Designing a minibinder against SUKH-1

How can a small helical protein grip a surface where acidic side chains lie beside prolines, aromatic rings and exposed backbone? That is the problem posed by this site on SUKH-1, an SMI1/KNR4 family protein from Micromonosporaceae.

Target sequence: MVDRTFPPLLAAALAAPFAVGHEGHDFEPFDEFDPAEEVTDWWRAWTGNDAAAEPPFRFFGMDGSGGQATLWVRDPSAPIDAQPVAFLGSEGELAVFARNLGDYVWLLANGVGPLELVDGLDREPQPIPALVALAPGEPRSVEVIAAGTEGLLDELEKFVEQVCNGPFDDDGEPF

Starting binder, with 63 residues and three helices: MTERELYREVRRRFGGLAGENVGFAYFFRQLYKYFLRENGRVDEEEFADFFERVLRRFLEKNR

Here is the predicted structure of the unmutated complex.
Amino acid sequence: MVDRTFPPLLAAALAAPFAVGHEGHDFEPFDEFDPAEEVTDWWRAWTGNDAAAEPPFRFFGMDGSGGQATLWVRDPSAPIDAQPVAFLGSEGELAVFARNLGDYVWLLANGVGPLELVDGLDREPQPIPALVALAPGEPRSVEVIAAGTEGLLDELEKFVEQVCNGPFDDDGEPF
Amino acid sequence: MTERELYREVRRRFGGLAGENVGFAYFFRQLYKYFLRENGRVDEEEFADFFERVLRRFLEKNR
């Protein structure tokens, strides 16, 4: 039986009052991680690969279009808190918001909606005191958090490309 | 036209052709990024023609 319970830091962050910019929190939080079978079904539909193996994702929220906010279990031997936080958009968007859960909470604490990193941030974010109080360790700025994700989006894109039958041939040219 | 509007139009036109074994959203996003990088802008009809050509070749080779 896979434990679907959120880690305490994530549960607390998702419960904190959060209103930002255009869209509020950006994701409707789940009560717990989605079951592995449902994640796999979603992944197979999204990639168009009905033979795809269970992906290394723990879905914890969904945007208004059905895109998934997820912890990305790059290293199953590491704690869930140490895994990057990523986004699989219903229209094919891919993003990595943070290198680990702590940085994700700092992103929220800075008052940045995660999807503003995908769609564009057109305001001055304001810290959210309840989230600052929750966030671990020393304060981390949006710039530092973003720098911490260097290379992770490329890695995620390569993983997706291996599973999804994409539009490029072996030479990287469109079919 | 916005990228989201373009996606909806392309899906409306070509979703049926793509069928169940094409991850349409990912396929679209990759071609959109490629086209934008190569051309500096995305014209709806130019992109739609490009998308259709690539999709048809993909389907012929990856059935």
């Amino acid at each position: 039986m896979v434990d679907r319970t959120f880690p305490p830091l994530l549960a607390a962050a998702l419960a904190a009052p959060f209103a930002v910019g255009h869209e509020g929190h950006d994701f409707e939080p789940f009560d717990e991680f989605d079951p592995a079978e449902e994640v796999t079904d979603w992944w197979r539909a999204w990639t168009g690969n009905d033979a795809a193996a269970e992906p290394p994702f723990r879905f914890f929220g969904m945007d208004g279009s059905g895109g998934q906010a997820t912890l990305w279990v790059r290293d199953p031997s590491a704690p869930i808190d140490a895994q990057p936080v990523a986004f699989l958009g219903s229209e094919g968007e891919l993003a990595v918001f943070a290198r680990n859960l702590g940085d994700y909470v700092w992103l929220l604490a800075n008052g940045v909606g995660p999807l503003e990193l995908v769609d564009g941030l057109d305001r001055e974010p304001q810290p959210i005191p309840a989230l600052v109080a929750l966030a671990p360790g020393e304060p981390r700025s949006v710039e530092v958090i973003a720098a911490g994700t260097e290379g992770l989006l490329d890695e995620l894109e390569k993983f997706v490309e291996q599973v999804c039958n994409g539009p490029f041939d072996d030479d990287g040219e469109p079919f | 036209m916005t990228e989201r509007e373009l996606y909806r139009e392309v899906r409306r036109r070509f979703g049926g052709l793509a069928g169940e074994n094409v991850g349409f959203a990912y396929f679209f996003r990759q071609l959109y990024k490629y086209f934008l990088r190569e051309n500096g802008r995305v014209d709806e009809e130019e992109f739609a023609d490009f998308f259709e050509r690539v999709l048809r070749r993909f389907l012929e080779k990856n059935r």

Every structure here is modelled, and each outcome is inferred from a computed assessment of the interface, not measured. Mutations are always in the binder, and each trial modifies and is compared with the current lead, initially the starting design.

1. What does Y7L/Y26V/Y34M/V54W do, given that binder Tyr7 touches target Glu91, Tyr26 meets target Trp46, Val160 and Cys164, and Tyr34 and Val54 share target Pro174? Predicted affinity falls sharply, and no reliable pose emerges. Removing three rings while enlarging a valine probably spoils the fit, though no single mutation can be blamed.

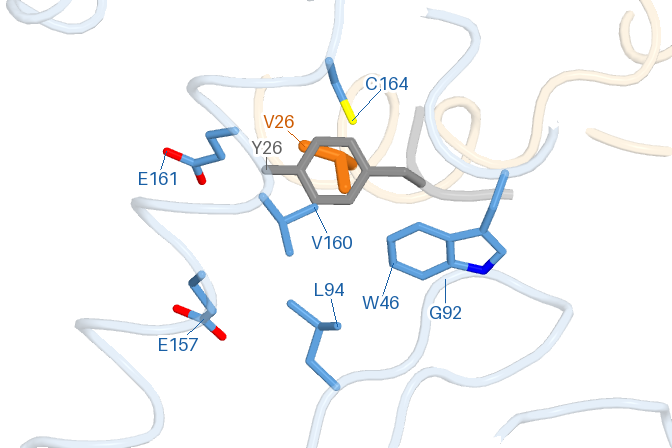
Y26V near target Trp46, Val160 and Cys164, with the old side chain gray, the new one orange and target residues blue. Throughout, dashed lines are the polar contacts of just the one model drawn; the text counts only contacts that most of the models share.

2. How does V10A/E45D fare, when neither binder Val10 in helix 1 nor Glu45 in helix 3 steadily touches the target? Predicted affinity is about the same, so the current lead stays. The shorter replacements also make no lasting contact, which likely explains the indifference.

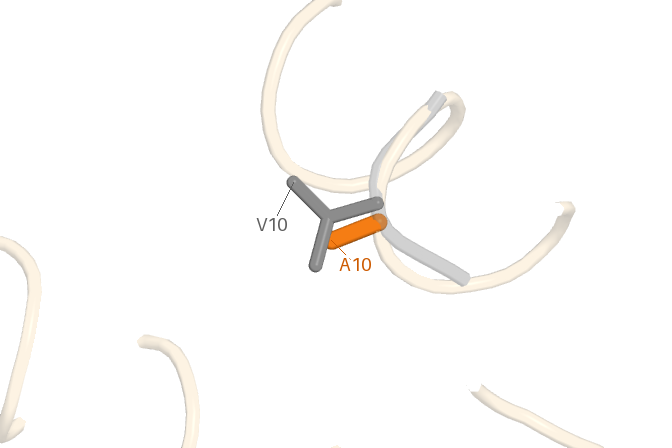
V10A, with no target residue near enough to draw.

3. What follows from L31E/F58L, where binder Leu31 rests on target Pro167 and Phe168, and Phe58 on target Asn165 and Phe175? The pair is strongly disfavored by the calculation, leaving the pose uncertain. Burying a carboxylate against nonpolar rings is a plausible cause, although the smaller residue at 58 may contribute.

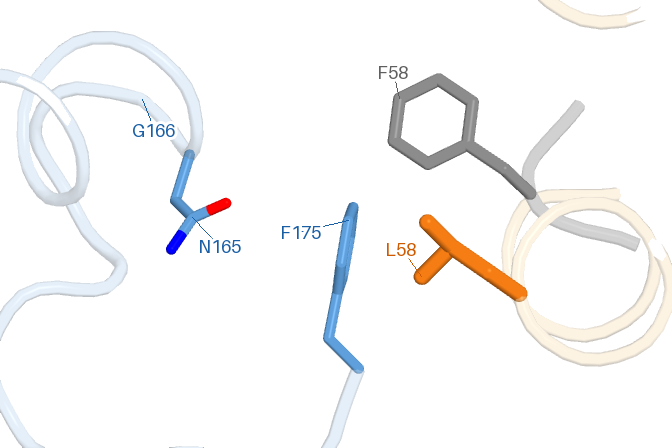
F58L beside target Asn165, Gly166 and Phe175.

4. How is V22R/F50W received, with binder loop residue Val22 grazing target Gly48 and Phe50 lying against target Pro174? Predicted affinity drops steeply, and the binder cannot be placed with confidence. Both replacements are larger, so either might crowd its surroundings.

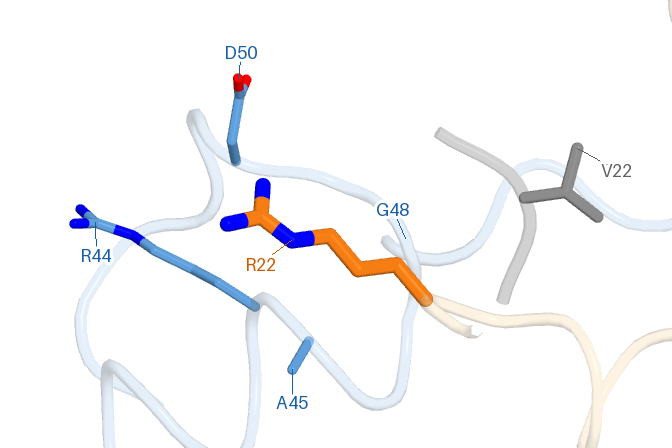
V22R, laid onto the earlier pose, near target Arg44, Gly48 and Asp50.

5. What happens with G23T/F28N, where binder Gly23 forms a backbone-to-backbone hydrogen bond with target Thr47 and Phe28 brushes target Glu91? The calculation disfavors it and offers no dependable pose. Branched threonine may sit poorly in this loop, or losing the phenyl ring may loosen the binder's own packing.

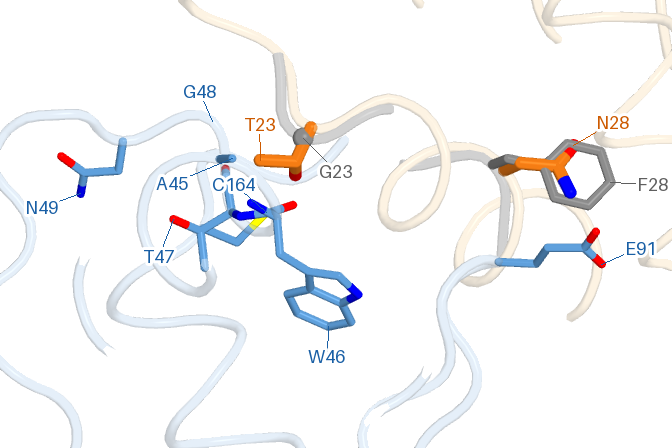
G23T/F28N, laid onto the earlier pose, near target Trp46, Thr47 and Glu91.

6. Where does Y26R/F27I/F50Y/R57Y lead? Binder Tyr26 and Phe27 cover target Val160, Cys164, Gly166 and Pro167, while Phe50 touches target Pro174 and Arg57 hydrogen-bonds to the backbone of target Phe175. Predicted affinity falls a long way, with no settled pose. Losing adjacent rings from helix 2 may be costly, but the helix 3 mutations cloud that reading.

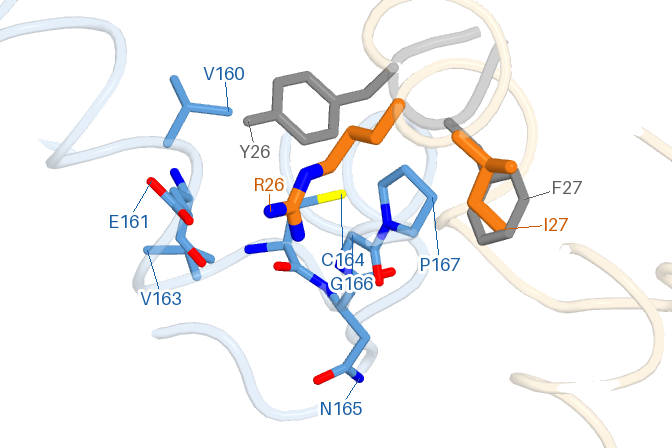
Y26R/F27I, laid onto the earlier pose, near target Val160, Cys164 and Pro167.

7. What comes of Q30R/K33R/F58L/N62D? Binder Gln30 lies on target Pro167 and Phe168, Lys33 pairs with target Glu157, and Phe58 and, marginally, Asn62 touch target Phe175. Predicted affinity hardly moves, and the current lead remains. Binder Arg30 adds a salt bridge to target Glu161 and Arg33 preserves the one to Glu157, while Leu58 holds target Phe175 but loses Asn165. Gains and losses may cancel. F58L is tolerated in this company, which points suspicion in trial 3 toward L31E.

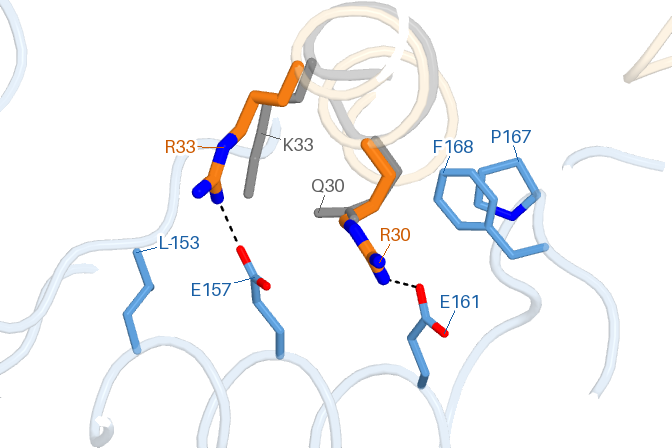
Q30R/K33R near target Glu157, Glu161, Pro167 and Phe168.

8. What does A25Q do alone, replacing the helix 2 alanine that sits against target Glu91? Predicted affinity falls, and the pose becomes uncertain. In this version of the binder, a longer side chain may have nowhere comfortable to go.

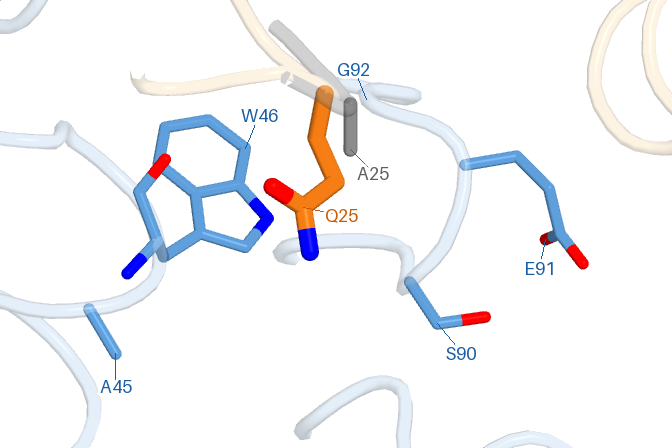
A25Q near target Trp46, Ser90 and Glu91.

9. And A25E, at the same contact between binder Ala25 and target Glu91? It is disfavored by the calculation, again without a trustworthy pose. Like charges could repel, but neutral glutamine also lost ground, so length may be the shared difficulty in this setting.

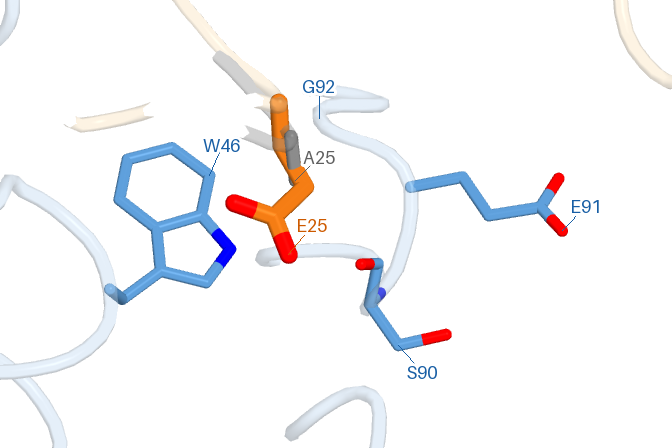
A25E near target Trp46, Ser90 and Glu91.

10. How does E20L/V54W turn out, when binder Glu20 only skims target Gly48 and Val54 nestles against target Pro174 and Phe175? Predicted affinity plunges, and no clear placement is found. V54W now features in two large losses, suggesting that an indole is too bulky here, though it is never tested alone.

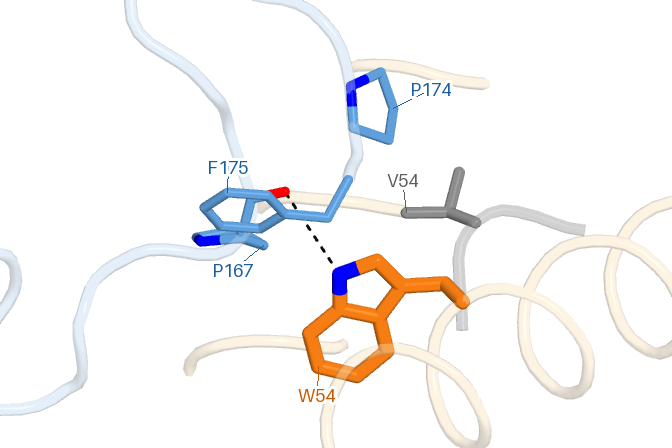
V54W beside target Pro167, Pro174 and Phe175.

11. What is the effect of R4Y/Y7D, where binder Arg4 forms salt bridges with target Glu91, Glu93 and Asp119, and Tyr7 leans on Glu91? The calculation disfavors the pair, and the pose is unresolved. Removing a positive charge and adding a negative one probably suits this acidic cluster poorly.

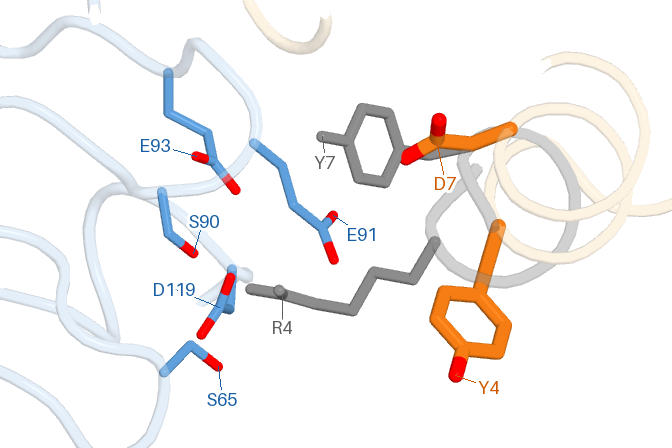
R4Y/Y7D near target Glu91, Glu93 and Asp119.

12. What about V54A, which trims the binder valine touching target Pro174 and Phe175? Predicted affinity falls, with no convincing pose. Alanine probably leaves a gap where tryptophan may overfill, implying a preference for a medium-sized nonpolar residue.

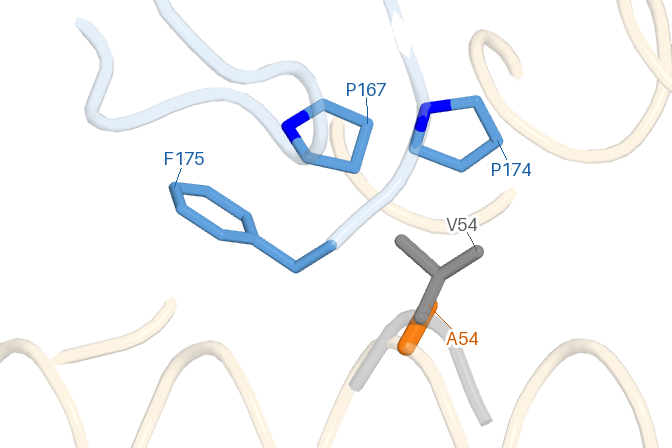
V54A beside target Pro167, Pro174 and Phe175.

13. How does G23Q affect the binder glycine whose backbone bonds to target Thr47? It is disfavored by the calculation, and placement is doubtful. Together with the threonine variant, this suggests limited room where the binder loop approaches the target.

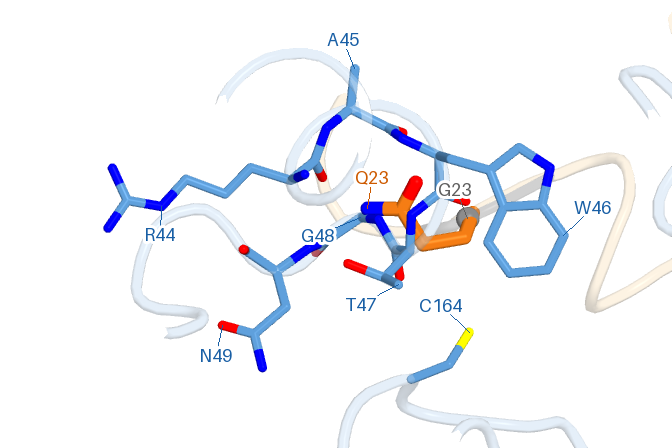
G23Q, laid onto the earlier pose, near target Trp46, Thr47 and Cys164.

14. What does F27W bring, where binder Phe27 lies over target Gly166 and Pro167? Predicted affinity rises, and this variant becomes the current lead. Binder Trp27 retains both contacts and hydrogen-bonds to the backbone of target Asn165, although binder Arg4 loses its bridge to target Glu93. The indole likely helps by combining a broad packing face with an NH donor that phenylalanine lacks.

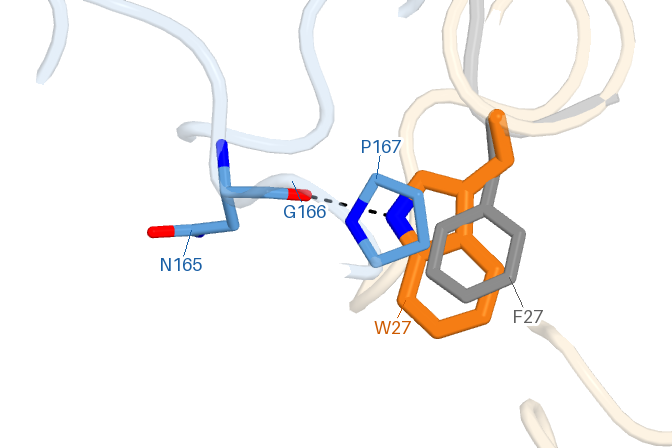
F27W beside target Asn165, Gly166 and Pro167.

15. What results from E3R/Y26W, when binder Glu3 has no stable target partner and Tyr26 now touches target Val160 and Cys164? Predicted affinity rises greatly, and both mutations join the current lead. Binder Arg3 hydrogen-bonds to the backbone of target Gly92, while Trp26 spreads across target Glu157, Val160, Glu161 and Cys164. Binder Arg4 regains target Glu93 as Arg29 loses it. Better charge matching and wider ring coverage may both help, but their shares cannot be separated.

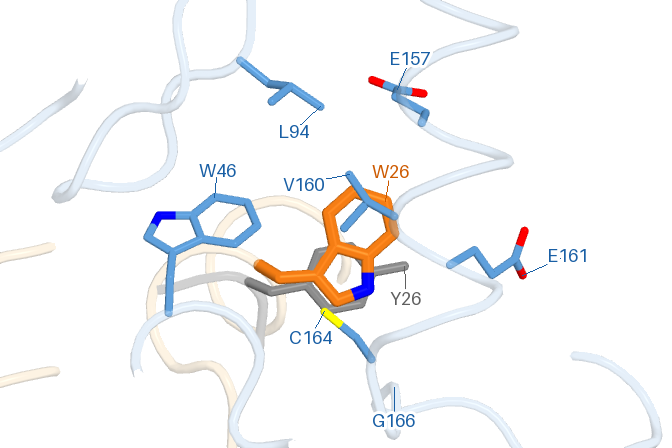
Y26W near target Glu157, Val160, Glu161 and Cys164.

16. How does Y7F/G23S/A25Q/F58W compare? Binder Tyr7 now hydrogen-bonds to the backbone of target Ser90, Gly23 bonds to target Thr47, Ala25 touches target Trp46 and Ser90, and Phe58 meets target Asn165 and Phe175. The set is favored by the calculation and becomes the current lead. Binder Ser23 and Gln25 both hydrogen-bond to the backbone of target Trp46, Phe7 keeps its packing without the hydrogen bond, and Trp58 keeps its partners. Serine may fit where larger residues did not. A25Q was disfavored alone, so either its altered surroundings now accommodate it or its companions outweigh its cost.

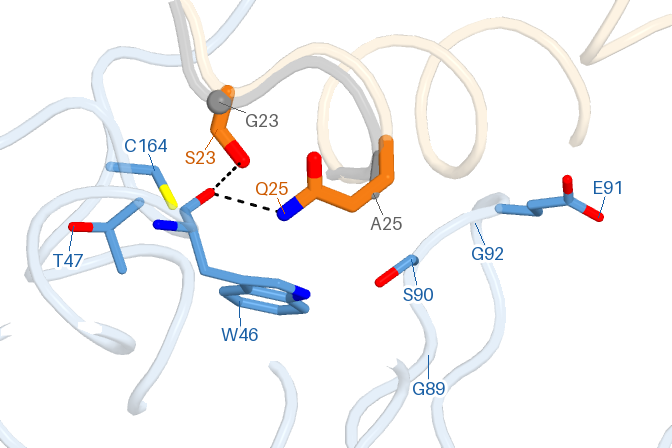
A25Q/G23S near target Trp46, Thr47, Ser90 and Glu91.

17. What happens under R8K/Q25M/L31F/Y34L? Binder Arg8 pairs with target Glu91, Gln25 bonds to the backbone of target Trp46, Leu31 and Tyr34 share target Phe168, and Tyr34 also hydrogen-bonds to target Glu173. Predicted affinity falls sharply. Binder Lys8 loses the salt bridge, Met25 packs without a hydrogen bond, and Leu34 has no lasting target contact, while Phe31 keeps leucine's partners. These scattered losses probably add up, despite a new bridge from binder Arg3 to target Glu93.

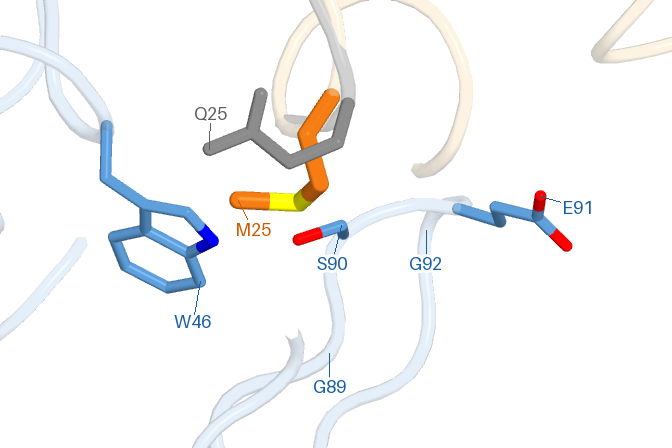
Q25M near target Trp46, Ser90 and Gly92.

18. What does E45D do by itself, at a binder glutamate with no steady target contact? Predicted affinity is essentially unchanged, and the current lead stays. Aspartate keeps the charge and likewise finds no regular partner, consistent with trial 2.

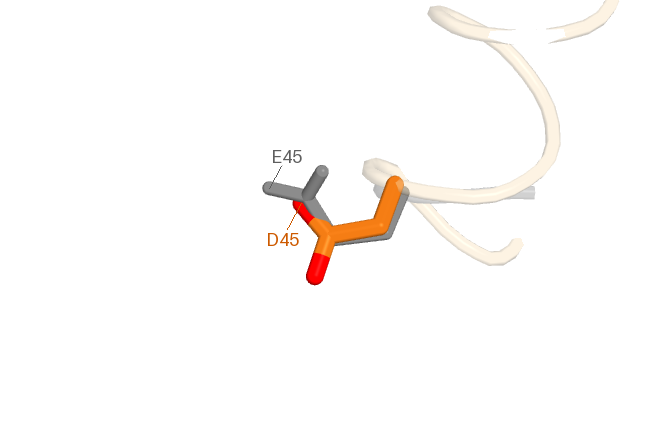
E45D, with no target residue near enough to draw.

The best design overall comes from trial 16 and carries E3R/Y7F/G23S/A25Q/Y26W/F27W/F58W. Its predicted affinity is far above that of the start, and its interface is modelled with confidence.

Final binder: MTRRELFREVRRRFGGLAGENVSFQWWFRQLYKYFLRENGRVDEEEFADFFERVLRRWLEKNR

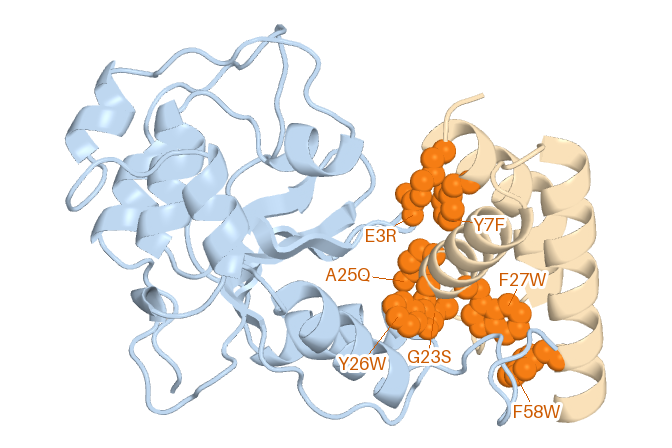
The final complex, with the target pale blue, the binder pale orange and side chains that differ from the start as orange spheres.

What does this target want? The predictions favor large aromatics in helix 2: binder Trp26 over target Val160 and Cys164, and Trp27, the only gain traced to a single mutation, over target Gly166 and Pro167. They also favor positive charge facing the acids, with binder arginines at 3, 4 and 8 around target Glu91 to Glu93, and Arg29 and Lys33 at target Glu157. In the final setting, small polar Ser23 and longer Gln25 of the binder meet the backbone of target Trp46.

Along the target's stretch from Pro167 to Phe175, the favored design offers binder Leu31, Tyr34, Phe50, a medium-sized Val54 and Trp58, though position 58 appears to accept some variety. The predictions argue against acids at binder positions 7, 25 and 31, larger residues than serine at 23, shrinking or greatly enlarging Val54, and losing the rings at 26, 27 and 34. Many of these warnings rest on combined mutations, and position 25 shows that a residue's worth should be judged together with the rest of the design.